Researcher: The site includes an arginine just after a methionine and a glycine, in a loop of an archaeal PaaI family thioesterase. That protein is our target: MDRDAILARMSDDAKPYIDAIVDMYEAPFARYIGIEIESLEKDRAVCSLELRPELMNSMGRGHGGAVYALIDHTFAIACNMSHPSTGQSNNVVFYRPASGKLTAVCVPINRSRSLEMYDVRVLNGEGKLVASSTCTAFVLRSE

The starting design is a helical minibinder of 89 residues: GILSRFGGADVVDDLRAVRQQVDQLAEGDSSVIDPMLDRLQRLRQQFADADDEDSWDIDVLYNHAKQFKEEGDVAYLAQMRKILRRMLQ

Co-folded model of the target and the binder:
């Protein structure tokens, strides 16, 4: 999707950060996997991934690595939206097999000066939980 | 086996019918795609509350079939065969 399509998915409080969002959206790995933006609010992100055959595991189900990529990218958008951060940890739990279109919702749990924690939940098209993660980011300072 | 988990030959017959429909689609018979989706949807509704490995694989089968209908990529049918082989052992 282009810049205008991304803007159309952003709440007013997220729009000042459009340049950072476009940079993250255009990351080659995110484009290769096929992660899309569904909606953005300040420091909150909803992304999706339509699982294609190349993203399947040996059992014919969506690969856990593809689910992880969706989690990590959605988290990266949220934690880097209003200031640069580096991911420190993702603690992922898988509940159900992945297939079809997955939706990841990332919201902040707690933010301090140097350490931020986010909750990511991944739902399938039936609205059932596929995976969850607690993600920790280290806030980067220019000065 | 699936008979012990589902408690009936009707479910096994439905899954065998899906397997046959997958083979027909792989051979180019597109007329069976909607009948196959209807059968998978009835199975999903029958097991909506089970929330177990078999009910999850029925959902996966449905999603692959739906994506095949939308995209025409036979690789989705290959994924369905892996699942059906496991379920019908």
């Amino acid at each position: 999707m282009d810049r205008d399509a991304i803007l159309a998915r952003m709440s007013d409080d997220a729009k000042p950060y459009i340049d950072a969002i476009v940079d993250m959206y255009e990351a080659p790995f995110a484009r290769y996997i096929g992660i899309e933006i569904e909606s953005l609010e300040k420091d909150r992100a909803v992304c999706s991934l339509e699982l294609r055959p190349e993203l399947m595991n040996s059992m014919g189900r969506g690969h856990g690595g593809a689910v992880y990529a969706l989690i990590d990218h959605t988290f990266a958008i949220a934690c880097n939206m209003s200031h640069p951060s580096t991911g420190q940890s993702n603690n992922v739990v898988f509940y159900r097999p992945a297939s079809g279109k997955l939706t990841a919702v990332c919201v902040p749990i707690n933010r301090s000066r140097s350490l931020e924690m986010y909750d990511v939940r991944v739902l399938n098209g039936e609205g059932k939980l596929v995976a969850s993660s607690t993600c920790t980011a280290f806030v980067l300072r220019s000065e | 086996g699936i008979l012990s988990r589902f408690g009936g030959a009707d479910v096994v017959d439905d899954l065998r019918a899906v397997r046959q429909q997958v083979d027909q689609l792989a051979e180019g018979d597109s007329s069976v795609i909607d009948p196959m989706l209807d059968r998978l949807q009835r199975l999903r509704q029958q097991f909506a509350d089970a929330d177990d490995e078999d009910s999850w694989d029925i959902d996966v089968l449905y999603n692959h079939a739906k994506q095949f209908k939308e995209e025409g990529d036979v690789a989705y049918l290959a994924q369905m065969r892996k699942i059906l082989r496991r379920m019908l052992q």

How should I read the comparisons?

Modeller: Every structure is predicted, and every verdict on binding is computed from the modelled interface, not measured. Each step is compared with the reference, the best design so far. The binder's third and fourth helices lie against target loops spanning Leu51 to Arg61 and Tyr95 to Gly100.

Researcher: What comes of changing the binder's arginine 44 to methionine, glutamate 53 to leucine and alanine 75 to leucine?

Modeller: The calculation strongly disfavors this step. Met44 still touches target Glu126 but cannot keep the salt bridge, and Leu53 gives up the one to target Arg61. Leu75 rests on target Pro53, as alanine does. Lost charge pairing is a likely cost, though the mutations cannot be judged separately.

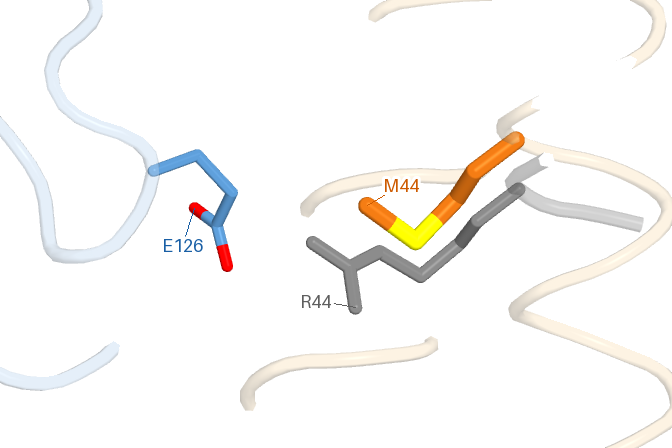
Arginine 44 to methionine near Glu126, with the old side chain gray, the new one orange and target residues blue. Dashes in these pictures mark polar contacts in a single prediction; only those that persist from model to model count as bonds in the text.

Researcher: And aspartate 51 to phenylalanine, valine 60 to leucine and asparagine 63 to isoleucine?

Modeller: They are predicted to destabilize the complex greatly, and the binder has no reliable placement. In the reference, Asp51 pairs with target Arg96, Val60 sits against Pro97 and Ser99, and Asn63 hydrogen-bonds to Ser99. Greasy side chains cannot make those polar links, but the new contacts are unknown.

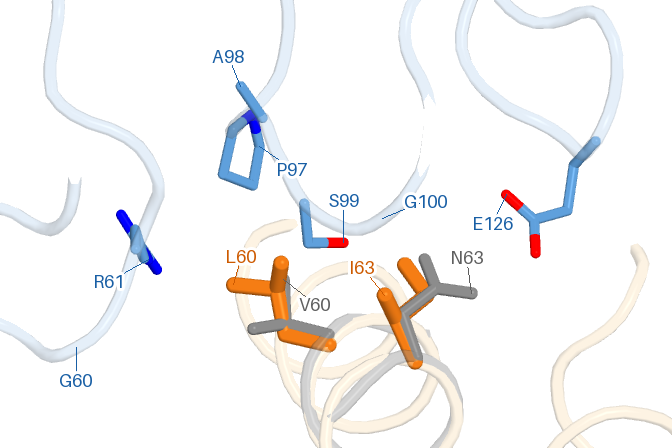
Asparagine 63 to isoleucine and valine 60 to leucine, overlaid on the earlier pose near target Pro97, Ser99 and Gly100.

Researcher: What about aspartate 51 to asparagine, lysine 82 to leucine and arginine 86 to alanine?

Modeller: These too are heavily disfavored by the calculation, with no trustworthy pose. Asparagine lacks the charge that pairs with target Arg96. Lys82 and Arg86 normally lie against target Met59, and alanine cannot copy Arg86's hydrogen bond to its backbone. Any of these might matter.

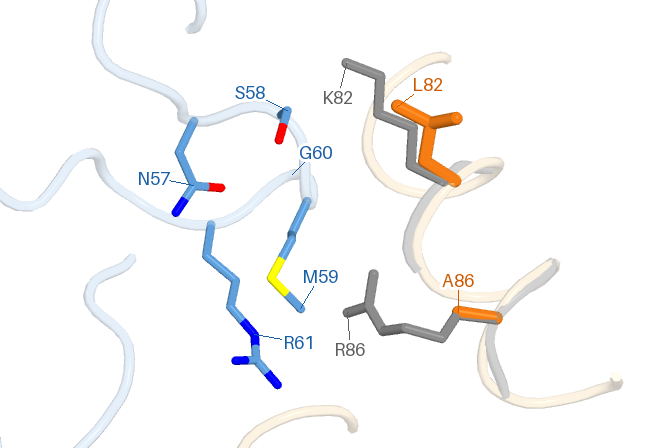
Lysine 82 to leucine and arginine 86 to alanine, overlaid on the earlier pose near target Met59 and Arg61.

Researcher: Suppose we change only alanine 75 to glycine?

Modeller: That is predicted to stabilize the complex, and it becomes the reference. Alanine presses on target Pro53, whereas glycine only grazes it. Binder Asp73 now reaches that proline, despite nearing the like-charged Glu54, and binder Gln67 meets target Gly100. Removing the methyl group may let the fourth helix settle more comfortably.

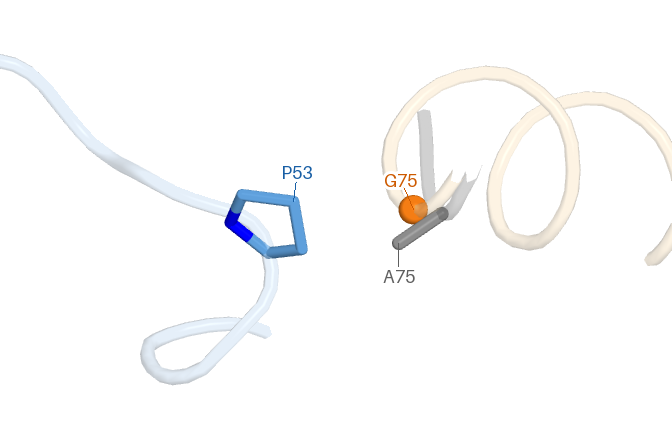
Alanine 75 to glycine beside target Pro53.

Researcher: How does lysine 82 to methionine fare?

Modeller: It is disfavored by the calculation. Lysine only skims the target from Asn57 to Gly60, while methionine lies against Ser58 and Met59. The added contact doesn't explain the result.

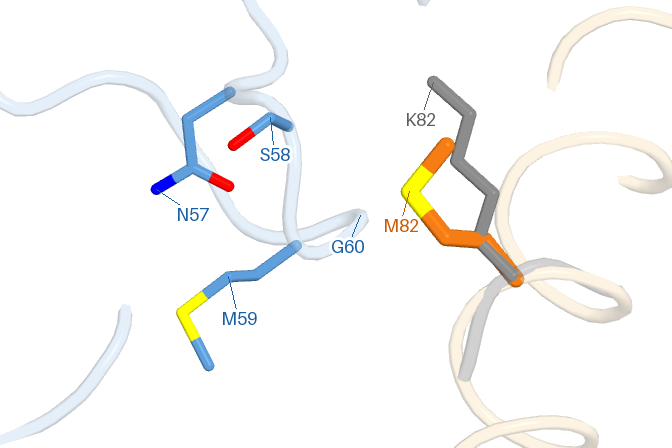
Lysine 82 to methionine near target Ser58 and Met59.

Researcher: And valine 60 to alanine?

Modeller: The prediction is essentially unchanged, so valine stays. Alanine trades target Pro97 and Ser99 for Arg61, and binder Gln67 leaves target Gly100. The new packing may offset the losses.

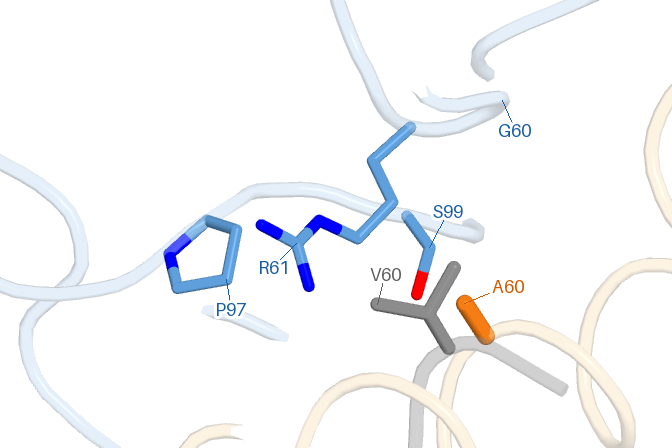
Valine 60 to alanine among target Arg61, Pro97 and Ser99.

Researcher: What about asparagine 63 to aspartate, glutamate 71 to threonine and glutamine 79 to histidine?

Modeller: The calculation favors them, and all three enter the reference. Asp63 keeps the hydrogen bond to target Ser99. Thr71 makes no lasting contact, but removes a negative charge near target Glu50. His79 retains glutamine's packing on target Met56 and Gly60, and now also touches Pro53 and hydrogen-bonds to its backbone. Binder Tyr76 gains a bond to the backbone of target Leu51. Less repulsion and a closer fit are both plausible, and no single mutation can take the credit.

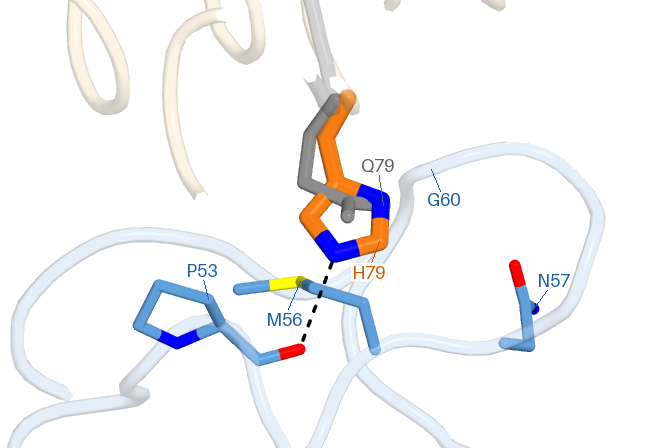
Glutamine 79 to histidine near target Pro53, Met56 and Gly60.

Researcher: What does tyrosine 76 to phenylalanine do?

Modeller: It is neutral in the calculation, and tyrosine is kept. The hydrogen bond to target Leu51 goes with the hydroxyl, but the ring still covers Arg52 and Pro53. That bond seems dispensable.

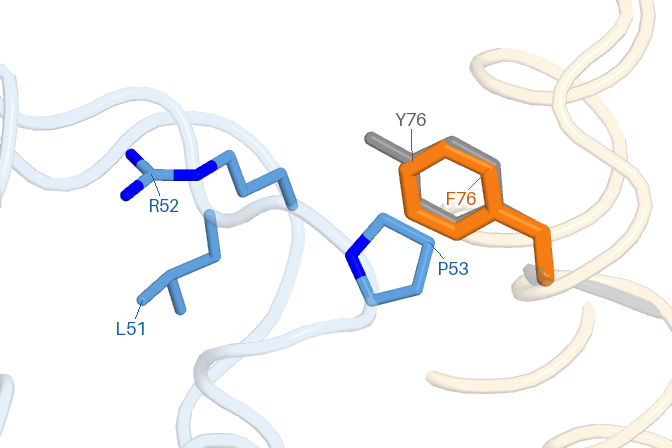
Tyrosine 76 to phenylalanine beside target Leu51, Arg52 and Pro53.

Researcher: And valine 60 to serine?

Modeller: Serine is predicted to destabilize the complex. It loses valine's packing on target Pro97 and merely brushes Ser99. Since alanine is tolerated in the earlier reference, polarity probably matters more than small size.

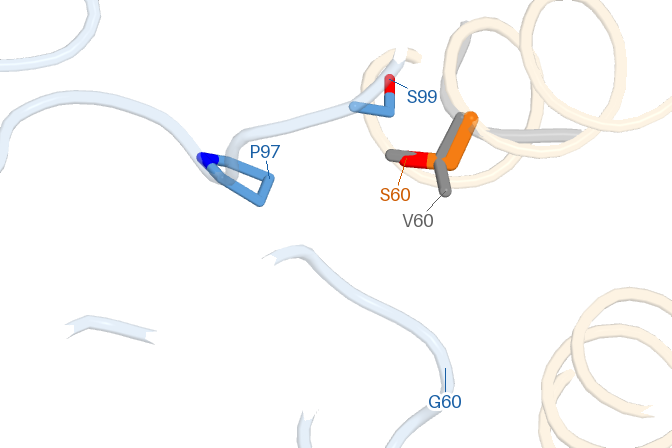
Valine 60 to serine near target Pro97 and Ser99.

Researcher: What of aspartate 13 to alanine?

Modeller: Predicted stability hardly moves, so the reference stands. Neither residue engages the target from this spot on the first helix.

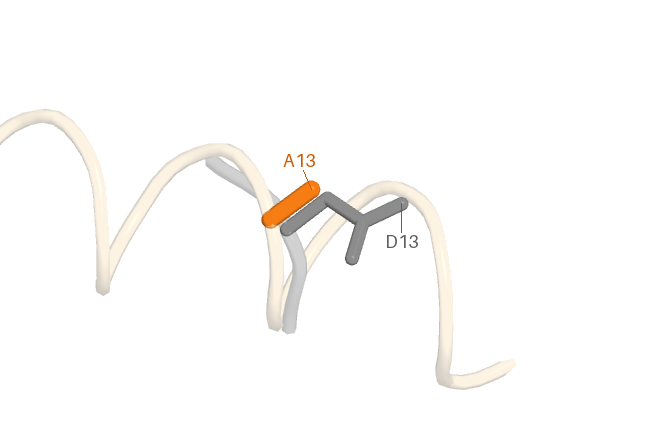
Aspartate 13 to alanine, with no target residue close enough to show.

Researcher: And valine 12 to alanine, isoleucine 33 to leucine and alanine 48 to glutamate?

Modeller: The calculation neither favors nor disfavors them, and they are dropped. Positions 12 and 33 stay off the interface. Glu48, like alanine, only grazes target Lys128, and forms no salt bridge.

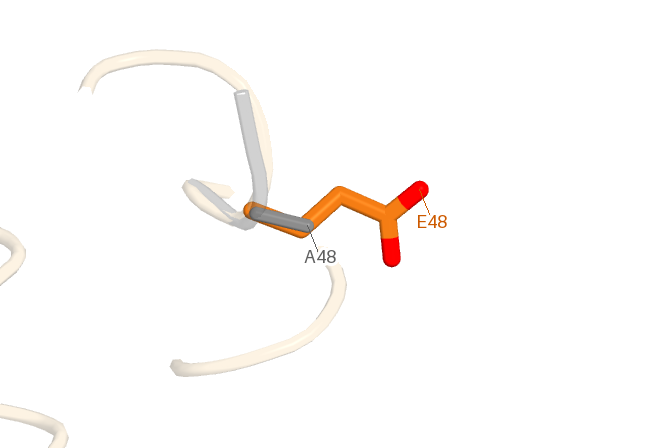
Alanine 48 to glutamate, with no target residue near enough to draw.

Researcher: How about isoleucine 2 to valine?

Modeller: The prediction stays level, and isoleucine remains. This end of the binder has no persistent target contact either way.

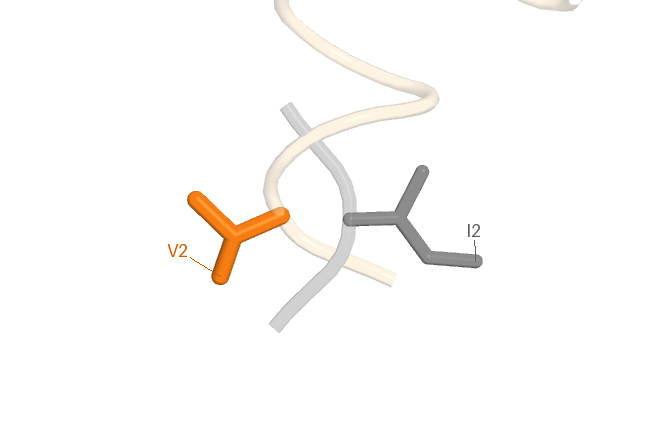
Isoleucine 2 to valine, with no target residue in drawing range.

Researcher: And aspartate 57 to asparagine?

Modeller: That is also neutral in the calculation, leaving the reference unchanged. The salt bridge to target Arg61 becomes a hydrogen bond, and binder Val60 now touches that arginine. Binder Arg86 loses its bond to target Met59 but also moves away from Arg61's like charge. These shifts may balance out.

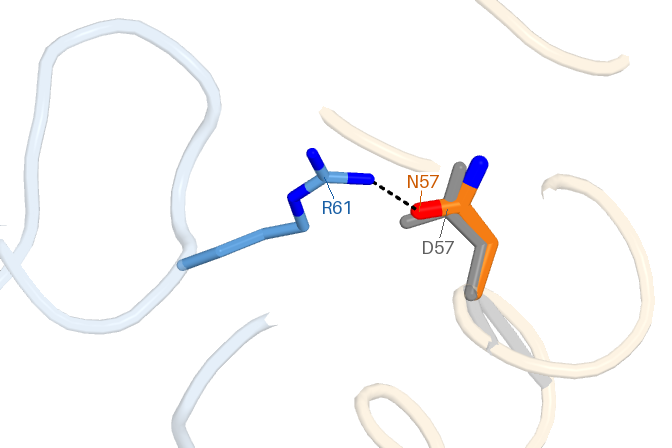
Aspartate 57 to asparagine beside target Arg61.

Researcher: What about arginine 44 to aspartate, aspartate 73 to glutamate and isoleucine 83 to methionine?

Modeller: This step is predicted to destabilize the complex. Asp44 replaces a salt bridge to target Glu126 with like charges, and Glu73 loosens the contact with target Pro53. Met83 rests on target Gly60 as isoleucine does, and binder Lys82 gains a hydrogen bond to the target's Ser58 backbone. The charge reversal is a likely culprit, though not an isolated one.

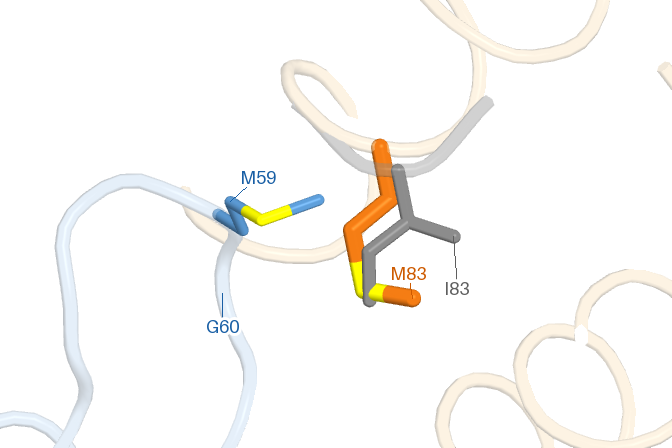
Isoleucine 83 to methionine near target Met59 and Gly60.

Researcher: And aspartate 63 to threonine, histidine 64 to phenylalanine and arginine 86 to tryptophan?

Modeller: The calculation disfavors them by a wide margin. All still touch the target, but their hydrogen bonds vanish: position 63's to Ser99, 64's to the Gly60 backbone and 86's to the Met59 backbone. Binder Glu53 also loses target Arg61, and binder Gln67 loses target Gly100. Packing appears a poor substitute for this polar network.

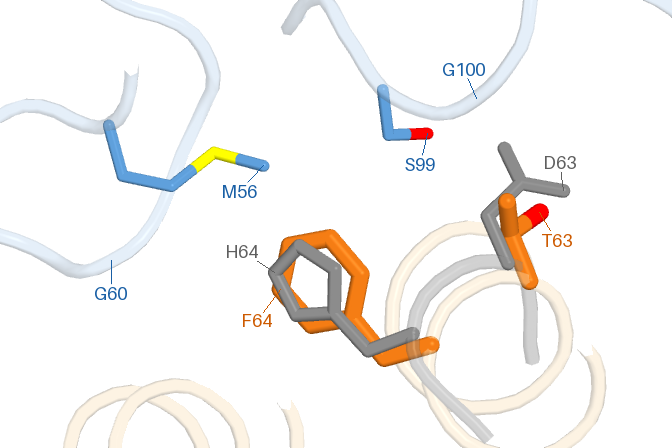
Histidine 64 to phenylalanine and aspartate 63 to threonine near target Met56, Gly60 and Ser99.

Researcher: What happens with lysine 82 to arginine?

Modeller: Predicted binding is much the same, so lysine stays. Both lightly touch the target from Ser58 to Gly60. Given the methionine result, this position may prefer a charged, water-friendly tip.

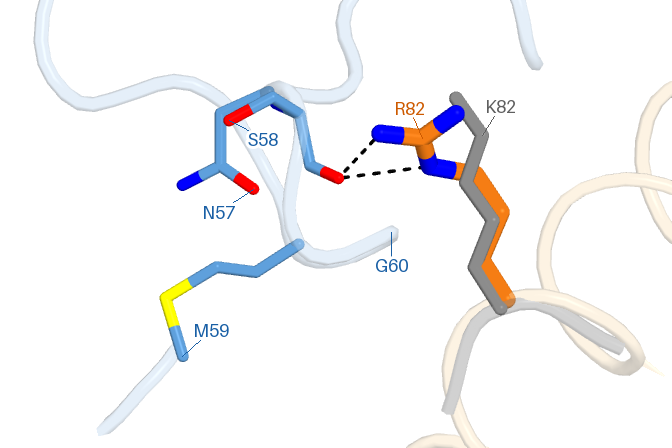
Lysine 82 to arginine beside target Asn57, Ser58, Met59 and Gly60.

Researcher: And glutamate 53 to alanine, tyrosine 76 to tryptophan and arginine 86 to leucine?

Modeller: They are disfavored by the calculation. Trp76 extends its packing to target Leu51 and Met56 but drops the hydrogen bond to Leu51. Ala53 forfeits the salt bridge to target Arg61, and Leu86 touches target Met59 without bonding to its backbone. Those hydrogen bonds can be spared in earlier steps, so the salt bridge is the stronger suspect.

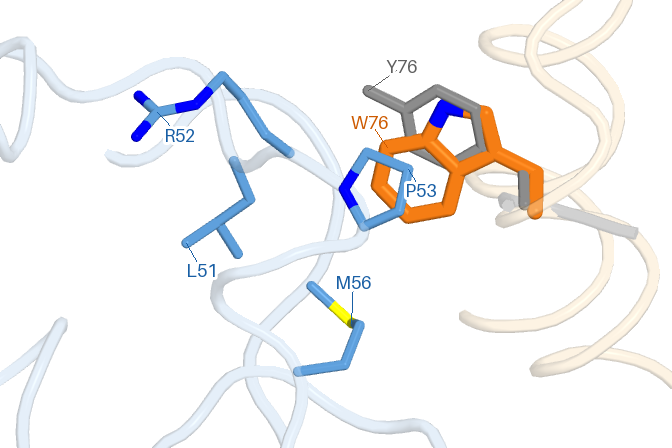
Tyrosine 76 to tryptophan against target Leu51, Arg52, Pro53 and Met56.

Researcher: What about aspartate 57 to tyrosine?

Modeller: It is predicted to destabilize the complex severely. Tyrosine swaps the salt bridge to target Arg61 for a hydrogen bond, and binder Arg86 loses its bond to target Met59, both as with asparagine. Here, though, binder Glu53 also parts from Arg61, suggesting that the bulky ring disrupts its neighbor's pairing.

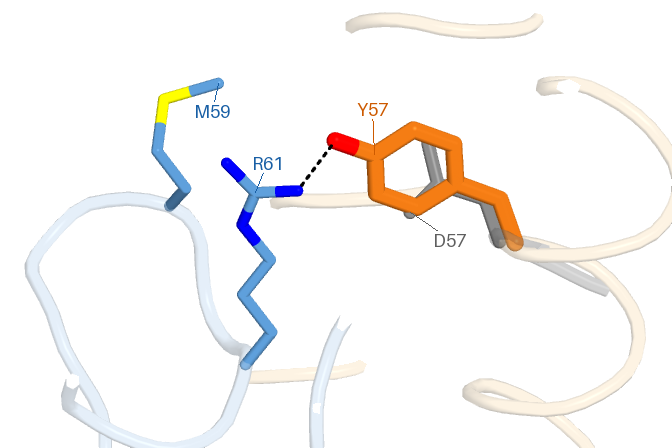
Aspartate 57 to tyrosine near target Met59 and Arg61.

Researcher: Which design comes out best overall?

Modeller: The one carrying alanine 75 to glycine, asparagine 63 to aspartate, glutamate 71 to threonine and glutamine 79 to histidine. The calculation favors it over the start and models its interface with confidence: GILSRFGGADVVDDLRAVRQQVDQLAEGDSSVIDPMLDRLQRLRQQFADADDEDSWDIDVLYDHAKQFKETGDVGYLAHMRKILRRMLQ

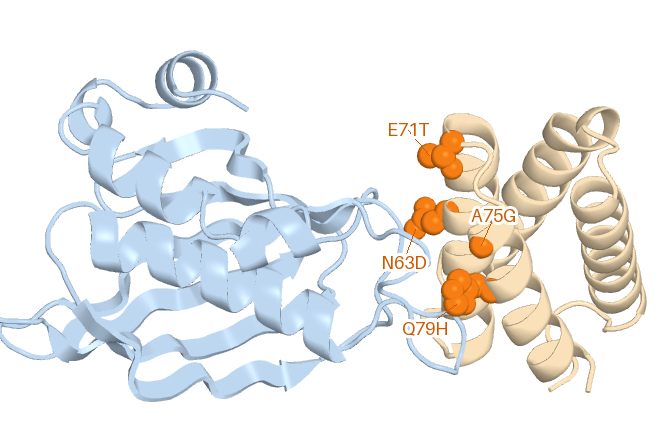
The final complex, with the target pale blue, the binder pale orange and side chains that differ from the start as orange spheres.

Researcher: So what does this target want from a binder?

Modeller: The predictions favor acids at binder positions 53 and 51, facing target Arg61 and Arg96, and arginine at 44, facing Glu126, although none is changed alone. Position 57 suits a compact polar partner for Arg61, and 60 a small nonpolar residue, beside Trp56 on target Pro97. The favored design hydrogen-bonds through Asp63 to target Ser99, and through His64, Gln67 and His79 to the target's backbone. Around target Pro53, it has glycine at 75 and an aromatic ring at 76, while 82 suits lysine or arginine.

The predictions argue against a bulky ring at 57, serine at 60 and methionine at 82, and, less directly, against acids facing target Glu50 or Glu126. Above all, they discourage trading this site's charge pairs and hydrogen bonds for hydrophobic bulk.